Designing a nanobody against a bacterial DUF86 domain-containing protein

The starting design is a 126-residue nanobody that sets all three CDR loops against a mostly helical patch on its target, a bacterial DUF86 domain-containing protein. All structures and binding outcomes here are computed, not measured.

Target sequence: MRLETRKLLEDMRQACALVHGFTAGKTLADYQADALLRSGVERQFEIIGKALGRLLRTDPQTAAQISQYRRIISFRNVLIHGYDVVEDEVVWDVVQRDLPVLHREVEAFLALP

Starting nanobody: DVQLVESGGGLVQAGGSLRLSCAASGFAFILFNMYWGRQAPGKGREWVSGIDPFGDETAYASSVKGRFTISRDNAKNTLYLQMNNLKPEDTALYYCVKRKRLFAEFGKLEEDLLYWGQGTQVTVSS

Computed backbone of the complex, before any changes:
Amino acid sequence: MRLETRKLLEDMRQACALVHGFTAGKTLADYQADALLRSGVERQFEIIGKALGRLLRTDPQTAAQISQYRRIISFRNVLIHGYDVVEDEVVWDVVQRDLPVLHREVEAFLALP
Amino acid sequence: DVQLVESGGGLVQAGGSLRLSCAASGFAFILFNMYWGRQAPGKGREWVSGIDPFGDETAYASSVKGRFTISRDNAKNTLYLQMNNLKPEDTALYYCVKRKRLFAEFGKLEEDLLYWGQGTQVTVSS
Repeated sequence: MRLETRKLLEDMRQACALVHGFTAGKTLADYQADALLRSGVERQFEIIGKALGRLLRTDPQTAAQISQYRRIISFRNVLIHGYDVVEDEVVWDVVQRDLPVLHREVEAFLALP
Repeated sequence: DVQLVESGGGLVQAGGSLRLSCAASGFAFILFNMYWGRQAPGKGREWVSGIDPFGDETAYASSVKGRFTISRDNAKNTLYLQMNNLKPEDTALYYCVKRKRLFAEFGKLEEDLLYWGQGTQVTVSS
């Protein structure tokens, strides 16, 4: 594995772990009521999308193996520039259903030599 | 609020063509799979066509494949359905459909929460 690829995957792993820590024991209602929590989660998705976008440029073969990689990048772009707001329930669903998939895939890549 | 406003329906003779449009607002259209569905008189709703956020992947019900073309214009938040070689069995109320979930798998409509427009009537005469 290339050194830069490993670094980008490690950045994504750390961001996944932080979102898990931020949201542990919380509900959708907690998320909707807590602007600091929402900002922290959105920041980590920005980091994930930026890291994945850079991975796509520098190691496209590895990036293409990450499930939904183009949609993850697009999601980050809307969060940064979004004239249309992504609903809190949609972001929460991503945290609960889709982030664990990314986390497991990134962990699997980092387990390779 | 999610709004899906269909237009372009009408009365057309068999073999004719129509182009449906769906103006979307209240959500980040560019992030979602979009779909057309329809409901013929006395029948349940059925899936017609779907398109991914990038316009790269499309899918069609077997009954319309080769005759209908789905497309989207992300700059205008608009979904389209070009319907060619129309048949009387295509007579239906046509709906623009959005999935609730962002990362839902393409093509599998029935397992997500869905937002449906009000529909536009297409009537194909013999």

Numbering runs sequentially along each chain and follows no antibody scheme. In CDR1, Ile30 rests on target Val78, while Leu31 lies across target Ser74, Phe75 and Val78. Asn33 and the Leu31 backbone hydrogen-bond to target Arg71. In CDR2, Pro53 meets that same arginine, Phe54 covers target Arg70, Arg71 and Ser74, and Asp56 forms a salt bridge with Arg70.

In CDR3, Arg101 pairs with target Asp93 and Asp98 but also sits against the like-charged Arg97. Leu102 contacts target Phe75, Val90 and Val94, and Phe103 settles among target Gln68, Arg71, Ile72, Phe75, Val94 and Asp98. Each step below changes the best design so far, the template, and is judged against it.

Step 1. The Leu31Ile and Phe54Leu variant shows greatly reduced predicted binding. Leu31 had covered the patch around target Phe75, and Phe54 had lain against target Arg70 and Arg71. The variant cannot be placed reliably, so there are no new contacts to read. Moving a branch point and removing a flat ring could each spoil the fit, and the starting design remains the template.

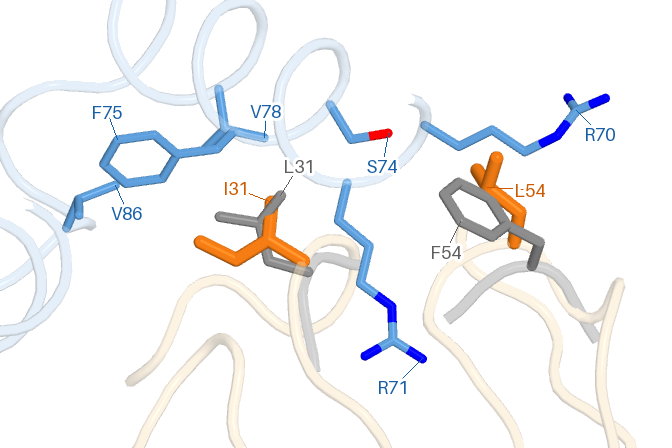
Leu31Ile and Phe54Leu near target Arg70, Arg71, Ser74, Phe75 and Val78, with old side chains gray, new ones orange and target residues blue. In every panel, a dashed line is a polar contact in that particular model; the text follows the consensus of the predictions, so the two can differ.

Step 2. Ala28Thr with Arg99Glu is predicted to benefit binding. In CDR1, Ala28 only grazed target Val78 and Asp84, whereas the larger threonine rests against Val78. Position 99 in CDR3 has no steady contact before or after, though an acid may better suit this arginine-rich surface. Either swap could be responsible, and both enter the template.

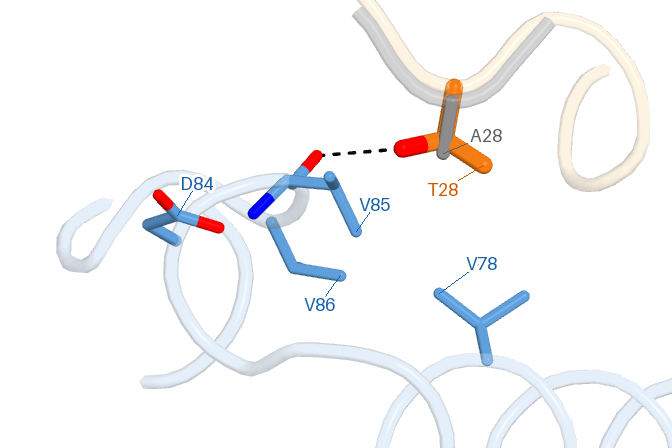
Ala28Thr with target Val78, Asp84, Val85 and Val86.

Step 3. The bottom line on Glu105Pro is that modelled binding is essentially unaffected. The CDR3 glutamate had no lasting contact, and proline just brushes target Gln68, so little is lost or gained. The template keeps its glutamate.

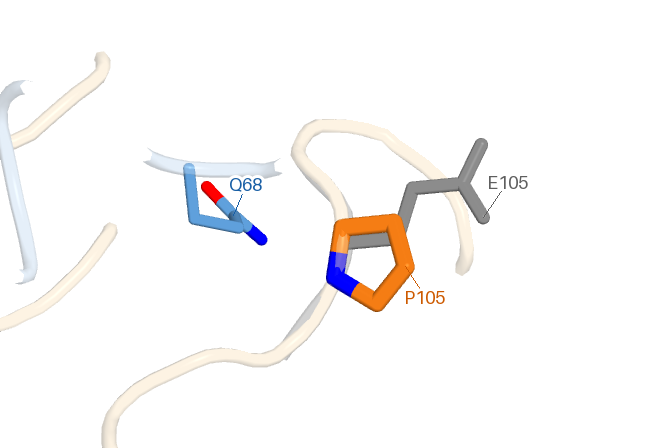
Glu105Pro beside target Gln68.

Step 4. The variant carrying Leu31Phe and Phe54Met behaves in the prediction as a severely compromised binder. No dependable pose emerges. A ring at 31 may crowd target Phe75 and Val78, and flexible methionine may be a poor replacement for the ring against target Arg70 and Arg71, but the effects cannot be separated. Neither swap is kept.

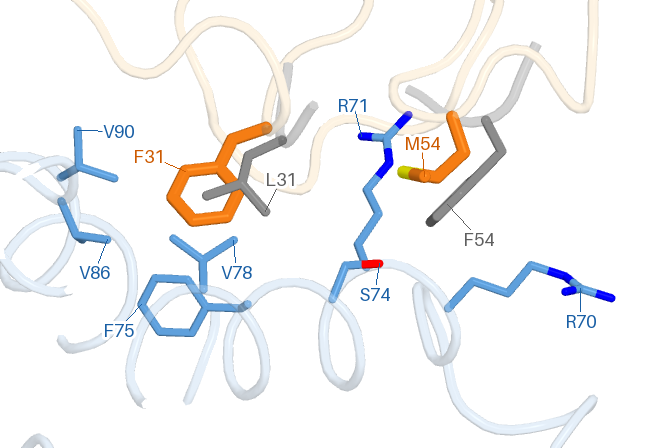
Leu31Phe and Phe54Met with target Arg70, Arg71, Ser74, Phe75 and Val78.

Step 5. For Thr28Val with Phe103Met, the computed effect is strongly unfavorable. Val28 keeps target Val78 and adds Val85. Met103 preserves most of the phenylalanine's contacts but loses target Phe75, and binder Leu31 loses its backbone hydrogen bond to target Arg71. The missing contact between aromatic rings is a plausible cause, though it is not isolated here. The template stands.

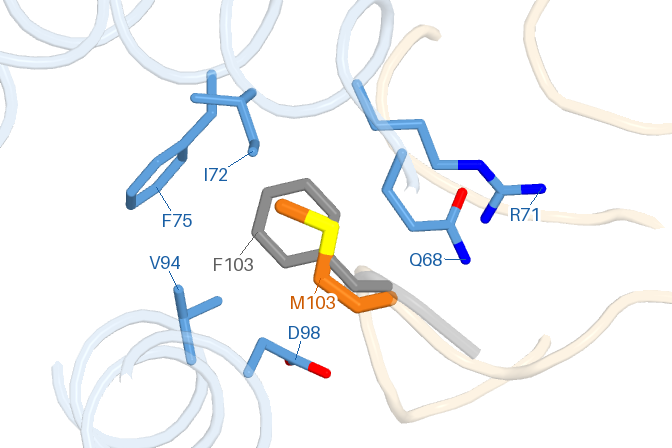
Phe103Met among target Gln68, Arg71, Ile72, Phe75, Val94 and Asp98.

Step 6. The Thr28Ser and Phe103Asp variant shows far weaker predicted binding and is dropped. Without a trustworthy pose, we can only reason from the template. Serine removes a methyl group near target Val78, while aspartate would bring a negative charge into a largely hydrophobic site beside target Asp98.

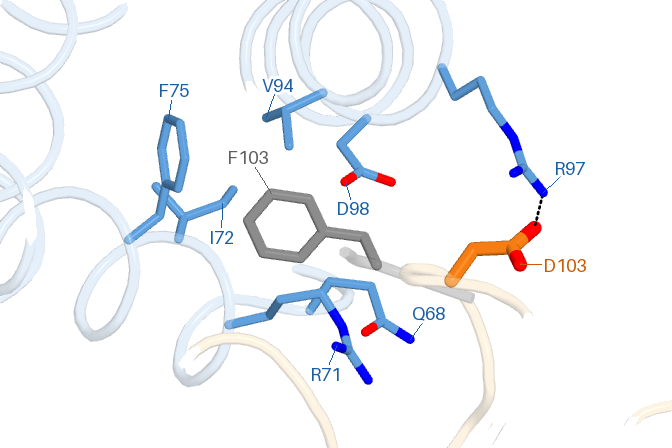
Phe103Asp with target Ile72, Phe75, Val94, Asp98 and their neighbors.

Step 7. Phe103Pro alone is expected to be highly detrimental to binding. The model no longer settles on a docking position. Proline lacks the reach to fill the space by target Ile72, Phe75 and Val94, and it may distort the backbone that hydrogen-bonds to target Gln68. Phe103 stays.

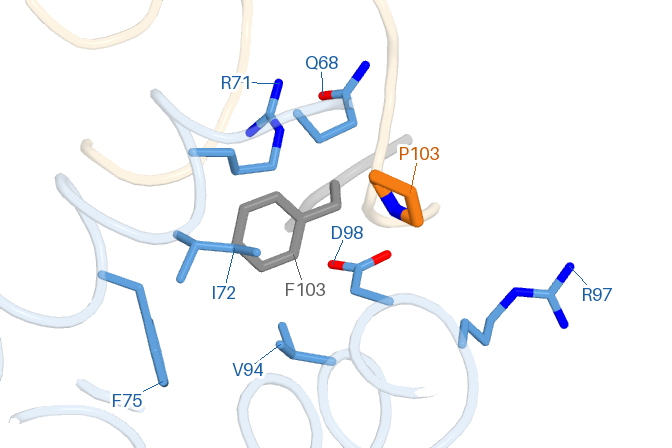
Phe103Pro with target Gln68, Ile72, Phe75, Val94 and nearby residues.

Step 8. The verdict on Phe54Met with Asp56Ser is much poorer predicted binding. Met54 gives up the ring's packing against target Arg70 and Arg71 and only skims Ser74. Ser56 trades the salt bridge to target Arg70 for a glancing contact. CDR2 thus loses packing and charge pairing together, and both swaps are discarded.

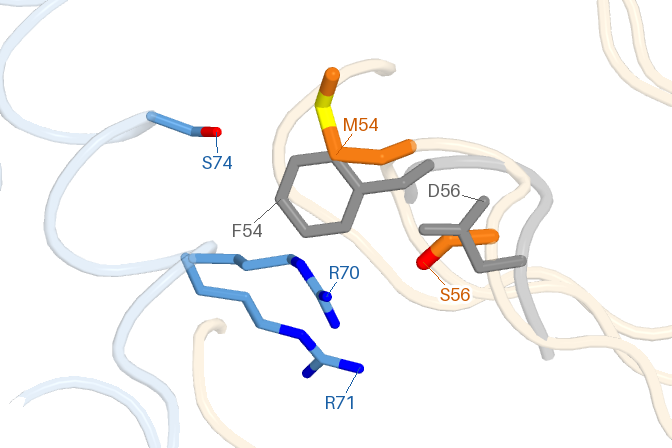
Phe54Met and Asp56Ser facing target Arg70, Arg71 and Ser74.

Step 9. Variant Phe54Tyr is modelled as a much weaker binder than the template. Tyrosine hydrogen-bonds to target Ser74 and to the backbone of Arg70 and Arg71, yet retains packing only against Arg70. Binder Leu31 also loses its backbone bond to target Arg71. Accommodating the hydroxyl probably shifts the ring at a cost the new bonds cannot repay, and phenylalanine is retained.

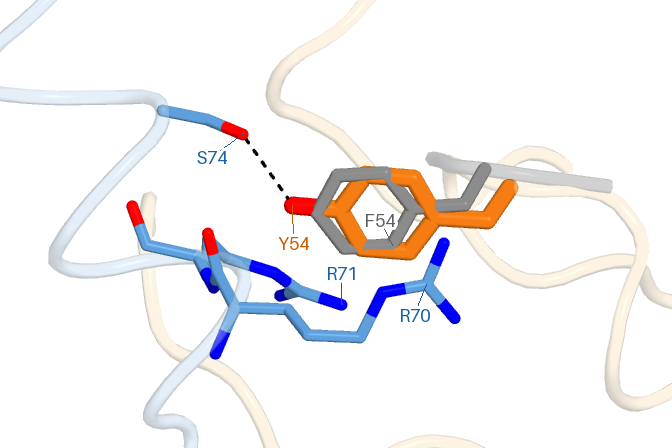
Phe54Tyr with target Arg70, Arg71 and Ser74.

Step 10. For Glu110Ser, the predicted effect on binding is about nil. Neither residue at this CDR3 position makes steady contact with the target, which fits the result. The template is unchanged.

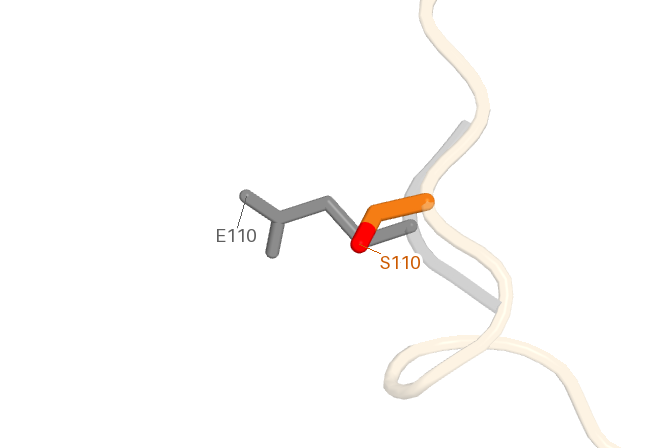
Glu110Ser, with no target residue near enough to draw.

Step 11. The Leu31Met variant shows reduced computed binding. Methionine still lies across target Ser74, Phe75 and Val78, but the backbone hydrogen bond to target Arg71 disappears. Leucine's shape may help position the main chain for that bond, and it stays in the template.

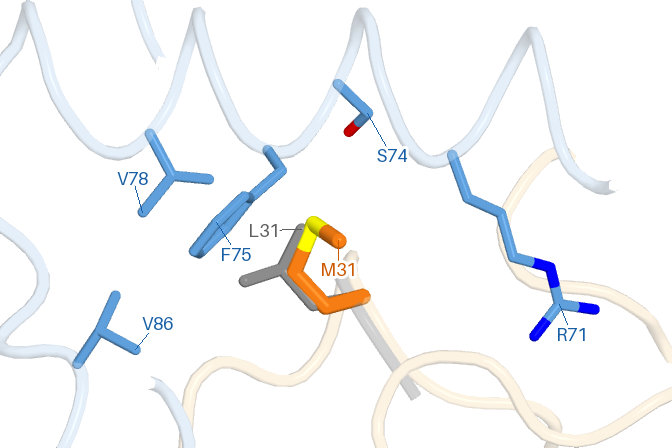
Leu31Met against target Arg71, Ser74, Phe75 and Val78.

Step 12. Arg101His with Phe103Tyr is predicted to be very damaging to binding. In the template, Arg101 leans on target Asp93 near Arg97, but the variant gives no reliable complex for comparison. Histidine shortens the reach at 101, and the tyrosine hydroxyl may be hard to bury near target Ile72 and Val94. Neither is carried forward.

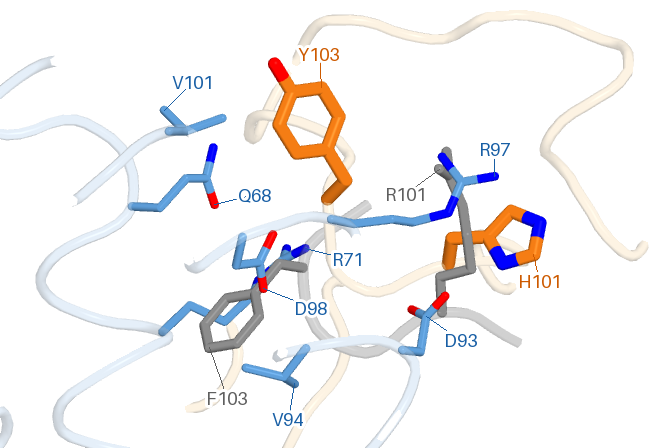
Arg101His and Phe103Tyr with target Gln68, Arg71, Asp93, Val94, Arg97 and Asp98.

Step 13. The upshot of Ala104Ile with Glu105Pro is improved predicted binding. Ile104 keeps alanine's backbone hydrogen bond to target Arg71, and Pro105 gains a light touch on target Gln68. Elsewhere, binder Glu99 forms a salt bridge with Arg71, which gives up its hydrogen bonds to binder Asn33 and the Leu102 backbone. Binder Thr28 also loses its packing against target Val78. Proline alone was neutral in step 3, so the gain seems to need isoleucine, by itself or with proline, perhaps through a reshaping of CDR3. Both join the template.

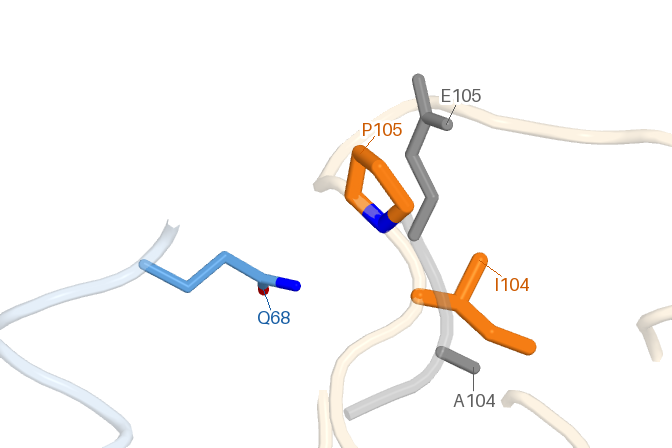
Ala104Ile and Glu105Pro near target Gln68.

Step 14. Variant Arg101Ser behaves as a weaker binder in the model. Serine removes the like-charge approach to target Arg97 and hydrogen-bonds to target Asp93, but it forfeits the packing against Arg97. Arginine's long chain, or its charge near the target's aspartates, apparently outweighs the repulsion. Arg101 remains.

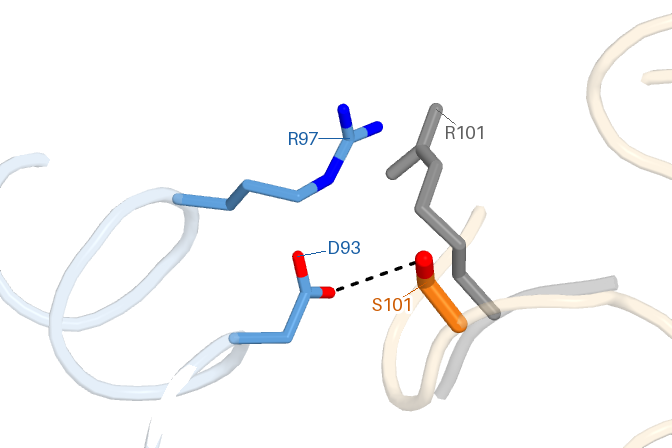
Arg101Ser with target Asp93 and Arg97.

Step 15. For Phe32Tyr, the computed effect on binding is favorable. This CDR1 ring only grazed target Arg71, and as tyrosine it also brushes target Val90, while binder Thr28 regains its contact with target Val78. A small adjustment of the loop is possible, but such light contacts do not fully explain the gain. Tyr32 enters the template.

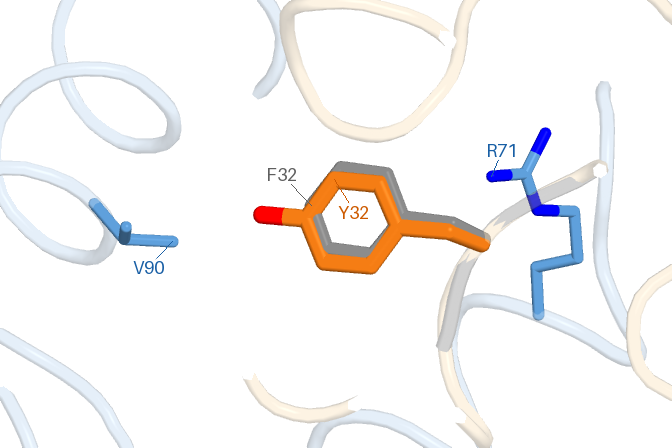
Phe32Tyr near target Arg71 and Val90.

Step 16. The Phe54Leu and Ile104Thr variant shows sharply reduced predicted binding and is set aside. Thr104 preserves the backbone bond to target Arg71, but Leu54 loses the packing against target Arg70 and Arg71 and scarcely reaches Ser74. Binder Thr28 and Leu31 loosen from target Val78 and Ser74, respectively, although binder Arg101 gains a salt bridge to target Asp93. The contacts point toward the missing ring without excluding a role for threonine.

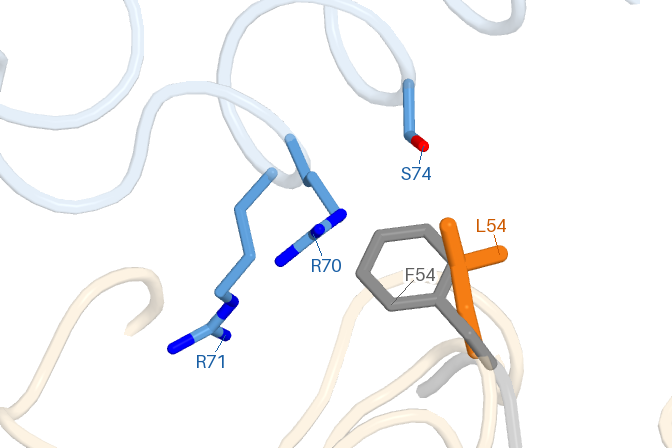
Phe54Leu with target Arg70, Arg71 and Ser74.

Step 17. Pro53Tyr with Glu99Gln is expected to harm binding severely. Tyr53 keeps proline's contact with target Arg71 and adds a hydrogen bond to its backbone, but binder Phe54 comes away from target Arg71 and Ser74. Neutral Gln99 loses the salt bridge and hardly meets Arg71. Either disruption could account for the drop, and the template holds.

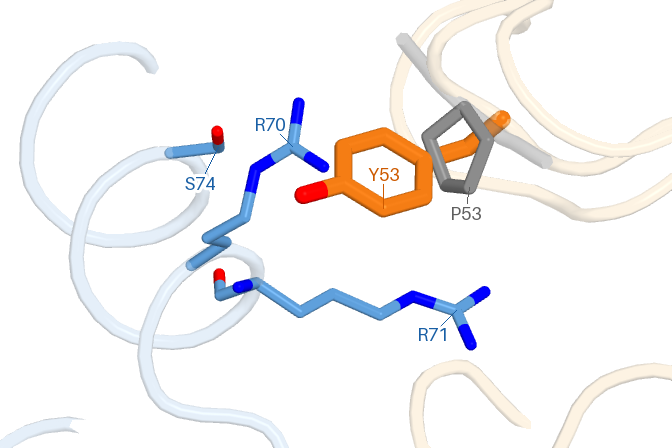
Pro53Tyr beside target Arg70, Arg71 and Ser74.

Step 18. The bottom line on Phe103Tyr with Pro105Tyr is far poorer modelled binding. The pose is too uncertain to yield contacts. As in step 12, a hydroxyl may not suit the site around target Ile72, Phe75 and Val94, and replacing the proline near target Gln68 could also loosen CDR3. Neither swap is adopted.

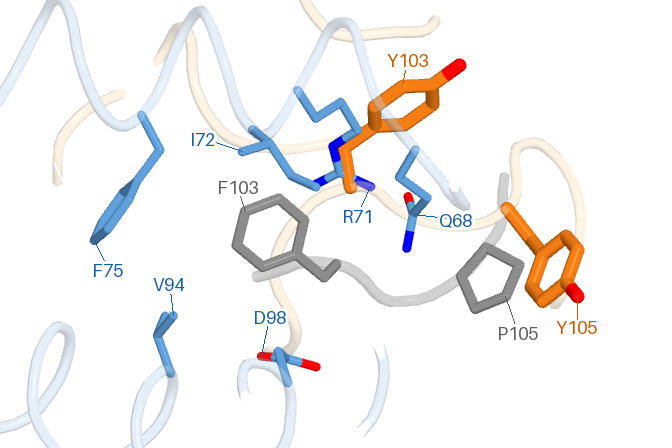
Phe103Tyr and Pro105Tyr, laid onto the template's pose, with target Gln68, Arg71, Ile72, Phe75, Val94 and Asp98.

The best design overall is the template from step 15, carrying Ala28Thr, Phe32Tyr, Arg99Glu, Ala104Ile and Glu105Pro. Its interface is modelled with confidence, and it is predicted to bind far better than the start.

Final nanobody: DVQLVESGGGLVQAGGSLRLSCAASGFTFILYNMYWGRQAPGKGREWVSGIDPFGDETAYASSVKGRFTISRDNAKNTLYLQMNNLKPEDTALYYCVKEKRLFIPFGKLEEDLLYWGQGTQVTVSS

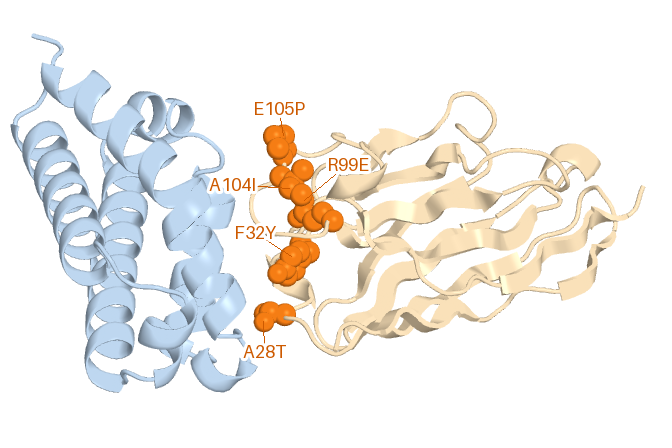
The final complex, with the target pale blue, the binder pale orange and side chains that differ from the start as orange spheres.

For this target, the predictions favor a closely fitted hydrophobic center on the binder: Leu31 across target Ser74, Phe75 and Val78, Phe54 against target Arg70 and Arg71, and Phe103 by target Ile72, Phe75 and Val94. Binder Ile30, Pro53 and Leu102 complete the packing, though none is varied alone. Around this center, the favored design places Asp56 and Glu99 opposite target Arg70 and Arg71, offers Arg71 backbone hydrogen bonds from positions 31 and 104, and keeps the long Arg101 alongside target Arg97.

The swaps to avoid are those at binder positions 31, 54 and 103, where every variant tried is predicted to bind worse, even when the change looks conservative or adds hydrogen bonds. Many of those variants carry a second swap, so the overall pattern is firmer than the case against any one paired substitution. The predicted gains come at the margins, from Thr28 with Glu99, Ile104 with Pro105, and Tyr32, all of which leave the central side chains in place.